# Fitting a minibinder to a bacterial globin

A tryptophan lies among the phenylalanines, leucines and isoleucines of the site we are looking at today, part of an oily surface with charged residues around its rim. Our target is a globin of the protozoan/cyanobacterial family, from Bacteriovoracales, and our binder has 93 residues in three helices. Every structure here is computed, so take each effect on binding as a prediction.

The target: MTGNDYEINIIEKVTRTFYTKAINDVFIGYHFRKITAKNVPLANIDDFNEHLEVINAFWQSQLLGIKFPRPAAHLLEAHEYLNIRLGELGRWVILFKETLEEYREENPEFINAWEVKIDAFQTGFKKYFFKK

The starting binder, our first working design: NQTQAEILEGLIAALKESIAKGKPPREVYFFALQLMFLGMFQLFQLKEAVENGEGEDEVKEELKEFKVLFGELQRLYKDAEEKAEAAVAAENN

In silico complex, binder last:
Amino acid sequence: MTGNDYEINIIEKVTRTFYTKAINDVFIGYHFRKITAKNVPLANIDDFNEHLEVINAFWQSQLLGIKFPRPAAHLLEAHEYLNIRLGELGRWVILFKETLEEYREENPEFINAWEVKIDAFQTGFKKYFFKK
Amino acid sequence: NQTQAEILEGLIAALKESIAKGKPPREVYFFALQLMFLGMFQLFQLKEAVENGEGEDEVKEELKEFKVLFGELQRLYKDAEEKAEAAVAAENN
Repeated sequence: MTGNDYEINIIEKVTRTFYTKAINDVFIGYHFRKITAKNVPLANIDDFNEHLEVINAFWQSQLLGIKFPRPAAHLLEAHEYLNIRLGELGRWVILFKETLEEYREENPEFINAWEVKIDAFQTGFKKYFFKK
Repeated sequence: NQTQAEILEGLIAALKESIAKGKPPREVYFFALQLMFLGMFQLFQLKEAVENGEGEDEVKEELKEFKVLFGELQRLYKDAEEKAEAAVAAENN
């Protein structure tokens, strides 16, 4: 067992638990909130396994330095960058930190380090909004 | 080591693959929304690095490239939102 096997496993658990919460959350995503409020049948989380593989690969790259799969690069024409929705971002951070808490006892050092990065992210977007 | 822009290119490709496979519009929209959050996480890391003067010219160039790619992600997200909206409307028929 390598030193990353435990971290990879907990990343997979955190992302699956978070994704499950987010799918069912009435505040994340304008359309999902609207759909959930109408009692649309719950999505089977297993239908999202391919999406979860991508999300897991992302966090493995950010937290463990593991190479993220990418296609041959074709850069787009330059465009102005777009605004990001603040309210949805705030809810995302809340749910993510709640999910991290569920796994803290399993691997306190790893979860604490992950949360530090999430806190830095939250600080960055709050700073962005104060400037505006 | 991969740059944040190279990783974002990979996220965009994964979203395009989901669309090309004909995944349900609501699943595509939700995935795109999650990728927007991940892209914002990357964006603020790059902004902080630029503000701290880390790798000065290289990080500034990466941030420029990243913003172009993030605009493409946002365009795909908006399109996915519209298609999810249409799918909900169709279910009411």

Mutations are always in the binder, and the residues they touch belong to the target.

## 1. Positions 7, 23 and 51

We begin with methionine in place of Ile7, asparagine in place of Lys23 and tryptophan in place of Glu51. Ile7 touches the target's Phe58 and Phe68; the other two form salt bridges with Glu50 and Lys127, respectively.

Following these mutations, predicted binding is about as strong as before, so we keep the working design. Methionine retains Phe68 and tryptophan leans on Lys127. Both bridges vanish, suggesting that they contribute little.

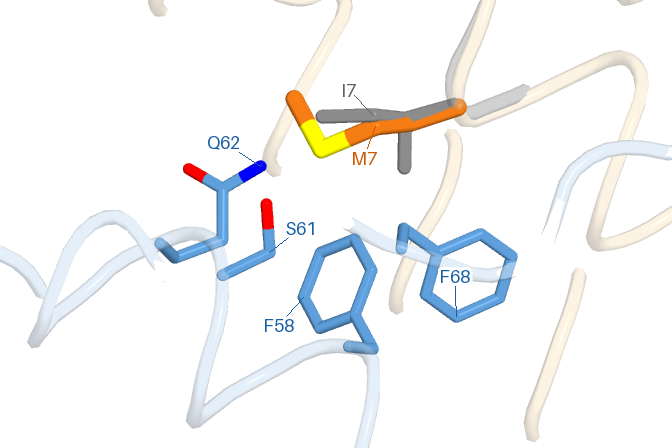
Methionine in place of Ile7 near Phe58 and Phe68, with the old side chain gray, the new one orange and target residues blue. Only one of the repeated predictions is pictured each time, with dashes for its possible hydrogen bonds; only those that persist from model to model count as bonds in the text.

## 2. Positions 13, 27 and 74

Next comes glutamate in place of both Ala13 and Gln74, with glutamine in place of Glu27. Ala13 touches the target's Pro71, Gln74 meets Leu82 and Asn83, and Glu27 rests on Phe48 near the like-charged Asp47.

One would expect this variant to bind about as tightly as the working design, which stays. Glu13 only grazes Pro71, Glu74 keeps a hydrogen bond to Asn83's backbone, and removing the repulsion brings no evident gain.

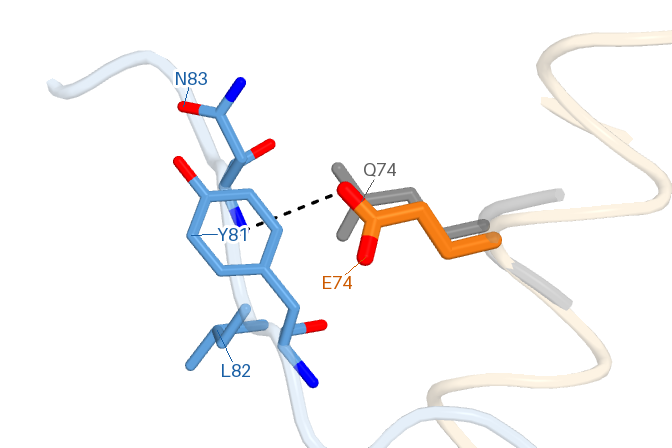
Glutamate in place of Gln74, beside target Tyr81, Leu82 and Asn83.

## 3. Positions 7, 40 and 45

Take histidine in place of Ile7, valine in place of Met40 and tyrosine in place of Gln45. Ile7 meets the target's phenylalanines, Met40 touches Ile84, Leu89 and Phe121, and Gln45 hydrogen-bonds to Gln62.

The model says the interface weakens, so we drop these. Histidine bonds to Ser61 and Gln62 but leaves Phe58, valine trades Ile84 for Leu82, and tyrosine finds no steady partner. Any of these could be responsible.

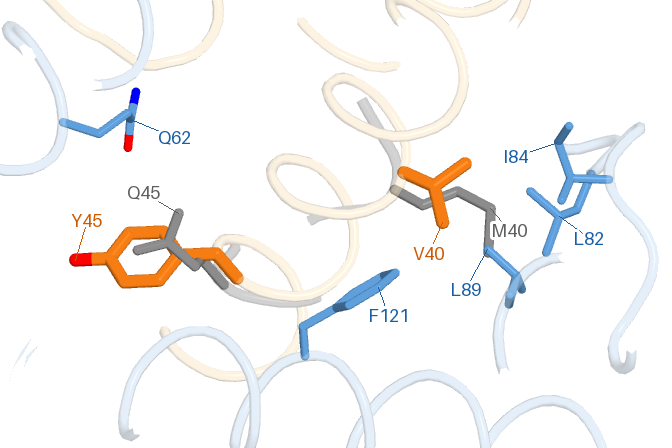
Valine in place of Met40 and tyrosine in place of Gln45, with target Gln62, Leu89 and Phe121.

## 4. Positions 2, 6 and 74

Here we have aspartate in place of Gln2, glutamine in place of Glu6 and asparagine in place of Gln74. The originals touch the target's Lys67 and Phe68, Arg70, and Leu82 and Asn83, respectively.

With these changes, modelled binding stays about level, and none is kept. Asp2 pairs with Lys67 and Arg70, perhaps offsetting Glu6's lost salt bridge, while Asn74 shifts to Tyr81.

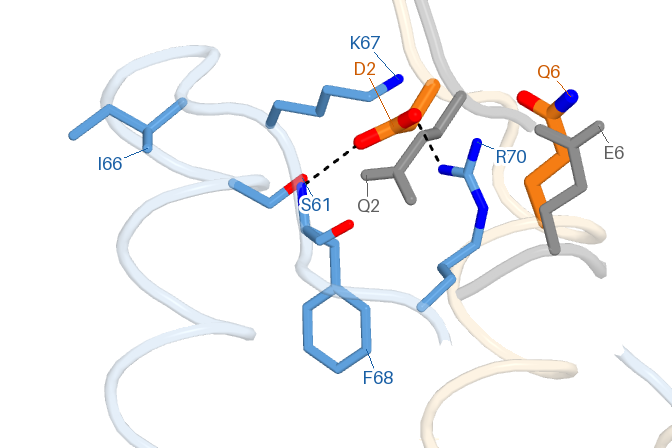
Aspartate in place of Gln2 and glutamine in place of Glu6, near target Lys67, Phe68 and Arg70.

## 5. Positions 26, 41 and 71

Consider valine in place of Arg26, aspartate in place of Phe41 and methionine in place of Gly71. Arg26 touches the target's Phe32 and Ile35, Phe41 nestles among Phe58, Trp59, Gln62, Lys117 and Phe121, and Gly71 has no steady partner.

We would expect weaker binding, so these are discarded. Valine keeps Phe32 and methionine reaches His79 through Tyr81, but aspartate retains only Phe121. Putting a small, charged group in an aromatic pocket is the likeliest cost.

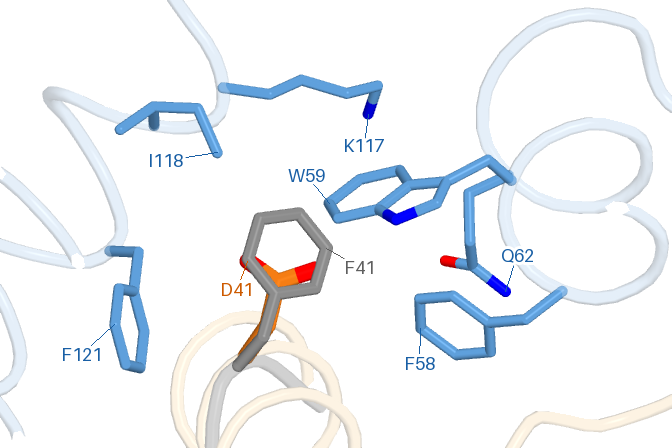
Aspartate in place of Phe41, among target Phe58, Trp59 and Phe121.

## 6. Position 27

Now we put tyrosine in place of Glu27, the residue beside the target's Asp47 and Phe48.

The model leaves the interface about as strong, and the working design stands. Tyrosine hydrogen-bonds to Asp47 and reaches Phe32, but this attractive chemistry is apparently not enough alone.

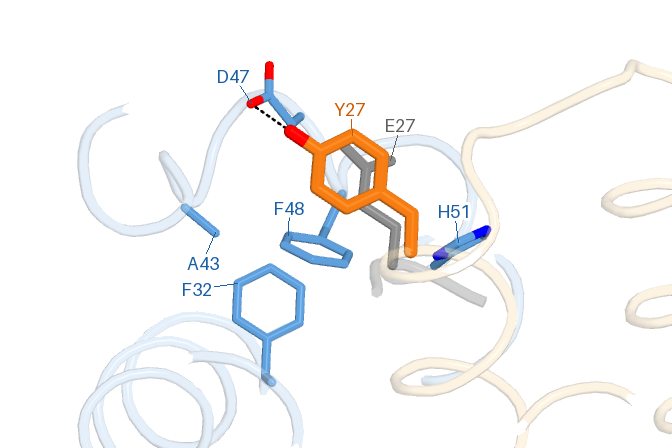
Tyrosine in place of Glu27, with target Phe32, Asp47 and Phe48.

## 7. Positions 27, 30 and 88

This variant has tyrosine in place of both Glu27 and Phe30, and isoleucine in place of Val88. Glu27 neighbours the target's Asp47, Phe30 touches Tyr19, Ala22, Ile23 and Phe32, and Val88 touches Ile35.

Following these mutations, the binder is predicted to bind more strongly, and all three enter the working design. Tyr27 bonds to Asp47, Tyr30 lies against Ile23, Arg33, Ala43 and Phe48, and Ile88 meets Thr36. Since Tyr27 alone changes little, the gain probably needs at least one companion.

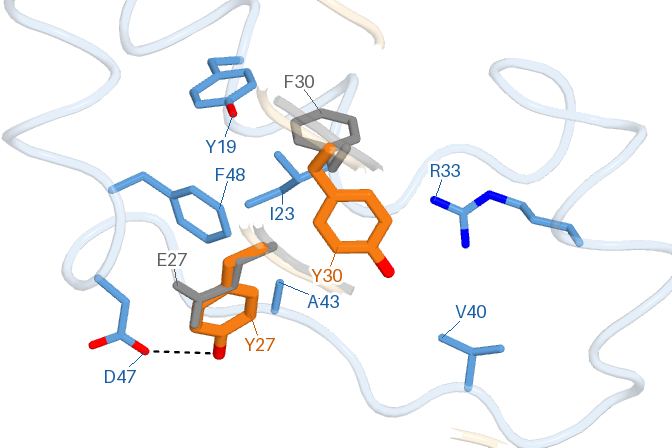
Tyrosine in place of Phe30 and Glu27, near target Ile23, Arg33, Asp47 and Phe48.

## 8. Positions 2, 26 and 71

We try isoleucine in place of both Gln2 and Arg26, and tyrosine in place of Gly71. Gln2 and Arg26 hydrogen-bond to the target's backbone at Phe68 and Pro41, while Gly71 brushes His79.

One would expect far weaker binding, and we keep none of them. The isoleucines touch Phe68 and Phe32, and tyrosine spreads across His79 through Leu82. Both backbone bonds are lost, and the added bulk may disturb the fit.

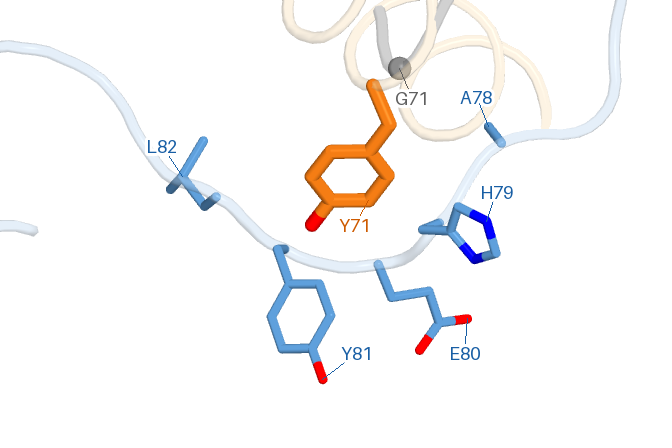
Tyrosine in place of Gly71, along target Ala78 through Leu82.

## 9. Positions 13, 14 and 68

Next we put glutamate in place of Ala13, histidine in place of Ala14 and alanine in place of Val68. The old residues graze the target's Pro71, touch Val54 and touch Ala78, respectively.

The model says the interface strengthens, and this becomes our working design. Glu13 forms a salt bridge with Arg70, His14 fits among Val54, Phe68 and Pro71 while bonding to Pro69's backbone, and Ala68 bonds backbone to backbone with His79. Together they seem to secure this long target loop, though Glu13 brought no evident benefit in variant 2.

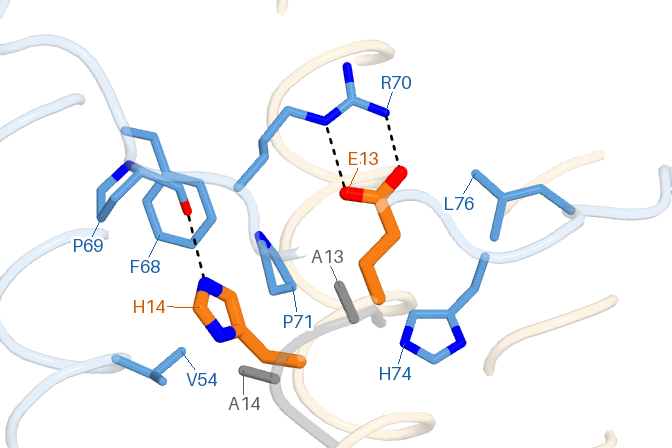
Histidine in place of Ala14 and glutamate in place of Ala13, with target Val54, Pro69, Arg70 and Pro71.

## 10. Positions 18, 30 and 68

Now take glutamine in place of Ser18, phenylalanine in place of Tyr30 and valine in place of Ala68. Ser18 has no steady partner, Tyr30 here only skims the target's Tyr19, Ile23 and Phe32, and Ala68 meets Ala78 and His79.

After these mutations, predicted binding is much weaker, so we drop them. Gln18 bonds to Glu50 and Phe30 makes fuller contact, but Val68 loses the His79 backbone bond. That loss may matter, as may the missing hydroxyl.

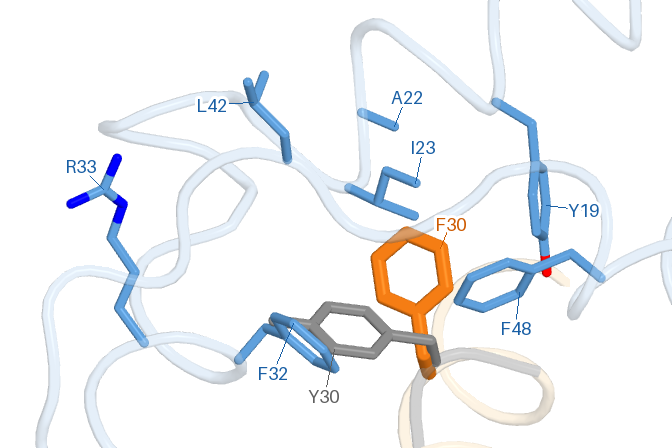
Phenylalanine in place of Tyr30, among target Tyr19, Ile23, Phe32 and Phe48.

## 11. Positions 13, 67 and 85

Here is glutamine in place of Glu13, glutamate in place of Lys67 and arginine in place of Glu85. The originals pair with the target's Arg70, touch Tyr81 and touch Ile35, respectively.

We would expect about equally tight binding, so the working design stays. Gln13 hydrogen-bonds to Arg70, suggesting that a charge is optional there. Glu67 only brushes Tyr81, and Arg85 keeps Ile35.

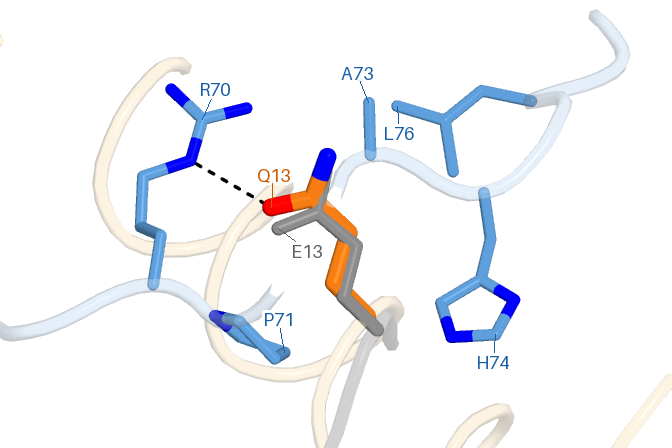
Glutamine in place of Glu13, beside target Arg70, Pro71 and His74.

## 12. Positions 9, 11 and 13

We put aspartate in place of Glu9, glutamate in place of Leu11 and glutamine in place of Glu13. Both original glutamates pair with the target's Arg70, while Leu11 lies against Phe58 and Phe68.

The model says the interface weakens greatly, and we discard the variant. It has no reliable pose from which to read contacts. Gln13 has been tolerated, so suspicion falls on burying a charge at 11, or perhaps on shortening residue 9.

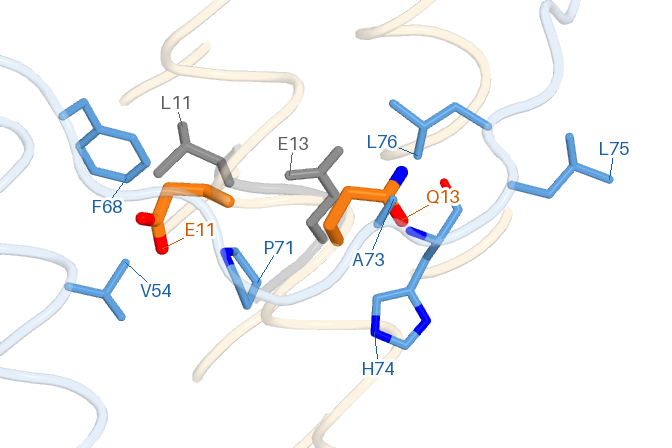
Glutamate in place of Leu11 and glutamine in place of Glu13, laid onto the earlier pose near target Val54, Phe68 and Pro71.

## 13. Positions 10, 31 and 38

Consider leucine in place of both Gly10 and Phe31, and tyrosine in place of Leu38. Gly10 skims the target's Phe68, Arg70 and Pro71, Phe31 touches His51 and Val54, and Leu38 meets Ile55, Phe58 and Trp59.

Following these changes, predicted binding falls sharply, and none is kept. The binder cannot be placed with confidence. Crowding at 10 or 38 is plausible, as is losing the ring at 31.

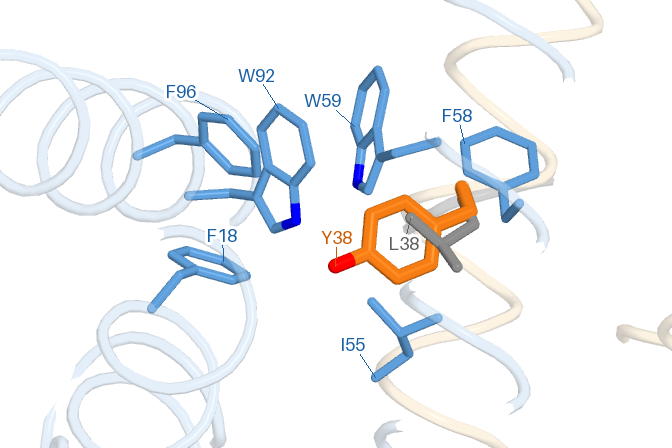
Tyrosine in place of Leu38, among target Ile55, Phe58, Trp59 and Trp92.

## 14. Positions 13, 26 and 30

This time we have alanine in place of Glu13, glutamine in place of Arg26 and phenylalanine in place of Tyr30. Glu13 pairs with the target's Arg70, Arg26 touches Phe32, and Tyr30 brushes Tyr19, Ile23 and Phe32.

One would expect much looser binding, so we set these aside. Gln26 moves to Ile35 and Phe30 sits snugly, but Ala13 keeps only Pro71. The binder's first helix also loses His74 and Leu76, which may explain part of the drop.

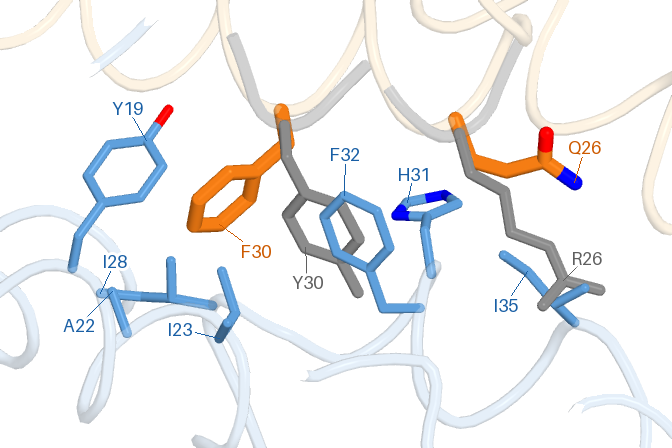
Phenylalanine in place of Tyr30 and glutamine in place of Arg26, near target Tyr19, Phe32 and Ile35.

## 15. Position 44

Now we put glutamate in place of Phe44, whose ring touches the target's Phe121, Gly124, Phe125 and Tyr128.

The model says the interface strengthens, so Glu44 joins the working design. It keeps only Phe121 and Gly124, while the binder's Met36 and Phe37 gain Leu86. Losing the ring may let the helix settle differently, but the contacts do not clearly explain the gain.

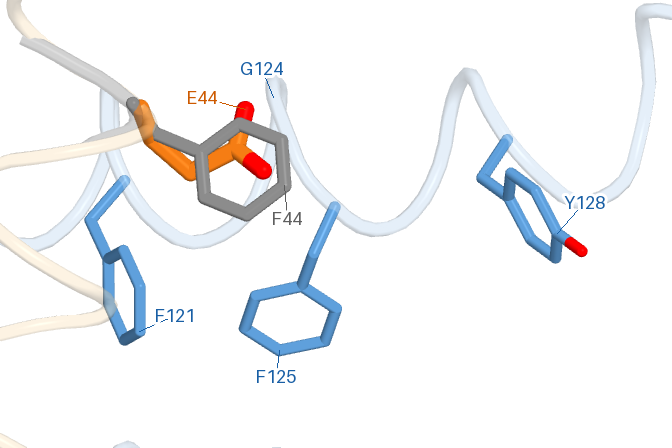
Glutamate in place of Phe44, with target Phe121, Gly124, Phe125 and Tyr128.

## 16. Positions 13, 14 and 30

Take alanine in place of both Glu13 and His14, and phenylalanine in place of Tyr30. Glu13 pairs with the target's Arg70, His14 bonds to Pro69's backbone, and Tyr30 now bonds to Ile23's backbone.

With these reversions, modelled binding is far weaker, and we drop them. Phe30 makes broad contact, but Ala13 only grazes Pro71 and Ala14 keeps just Val54. All those polar links disappear, a likely cost we cannot divide among the mutations.

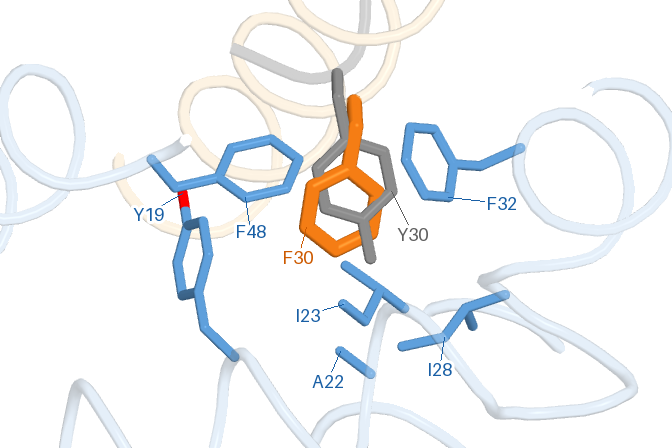
Phenylalanine in place of Tyr30, beside target Tyr19, Ile23 and Phe32.

## 17. Positions 37, 38 and 40

Here we try tyrosine in place of Phe37, lysine in place of Leu38 and leucine in place of Met40. Phe37 sits among the target's Ile28, Leu86, Glu88, Leu89 and Trp92, Leu38 meets Phe58 and Trp59, and Met40 touches Leu89 and Phe121.

We would expect far weaker binding, so the working design stays. No trustworthy pose emerges. Burying lysine's charge against aromatic rings is a likely problem, though the other mutations may contribute.

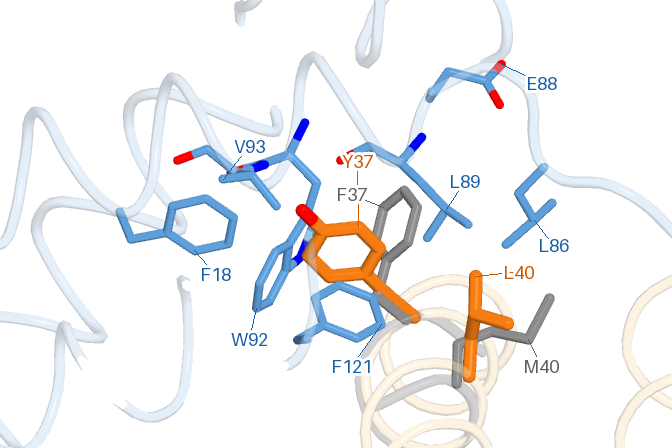
Tyrosine in place of Phe37 and leucine in place of Met40, laid onto the earlier pose near target Leu89, Trp92 and Phe121.

## 18. Position 75

We put lysine in place of Arg75, which lies against the target's His79 and hydrogen-bonds to it.

The model leaves the interface about as strong, and we retain arginine. Lysine still touches His79 without the hydrogen bond, suggesting that this bond adds little.

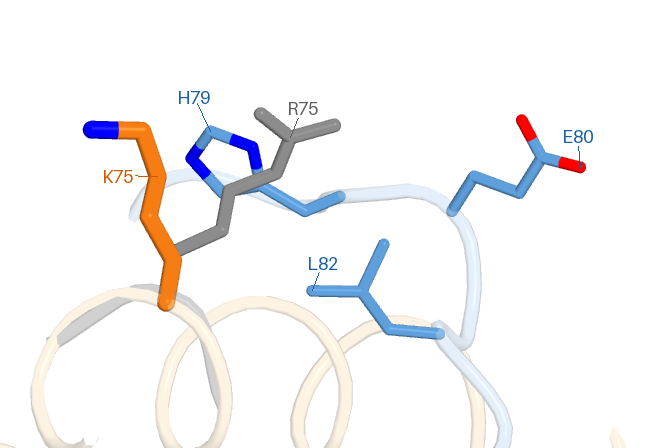
Lysine in place of Arg75, near target His79, Glu80 and Leu82.

## What this target wants

The best design is variant 15, predicted to bind far more strongly than the start, with a confidently modelled interface. It carries Glu13, His14, Tyr27, Tyr30, Glu44, Ala68 and Ile88.

Its sequence: NQTQAEILEGLIEHLKESIAKGKPPRYVYYFALQLMFLGMFQLEQLKEAVENGEGEDEVKEELKEFKALFGELQRLYKDAEEKAEAAIAAENN

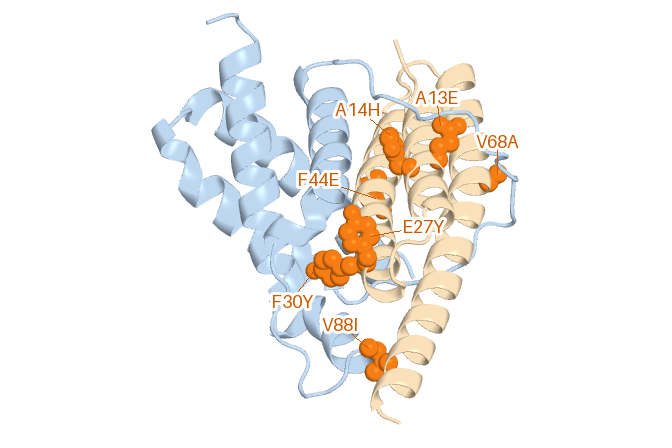
The final complex, with the target pale blue, the binder pale orange and side chains that differ from the start as orange spheres.

The predictions favor a hydrophobic core, with the binder's Ile7, Leu11, Phe31, Phe37, Leu38, Met40 and Phe41 covering the surface around the target's Val54, Phe58, Trp59, Phe68, Trp92 and Phe121. Variants that put charge at 11, 38 or 41, or add bulk at 10 and 38, fare poorly, although always alongside other mutations.

Around that core, they favor glutamate or glutamine at binder position 13 for the target's Arg70, histidine at 14 for Pro69's backbone, and a small residue at 68 beside His79. At 30 they favor tyrosine: every variant restoring phenylalanine is predicted far weaker, though none tests it alone. The salt bridges from binder positions 23 and 51 look dispensable. And at 44, the only gain traced to a single mutation, they favor glutamate over an aromatic ring, so more hydrophobic contact is not always what this target appears to want.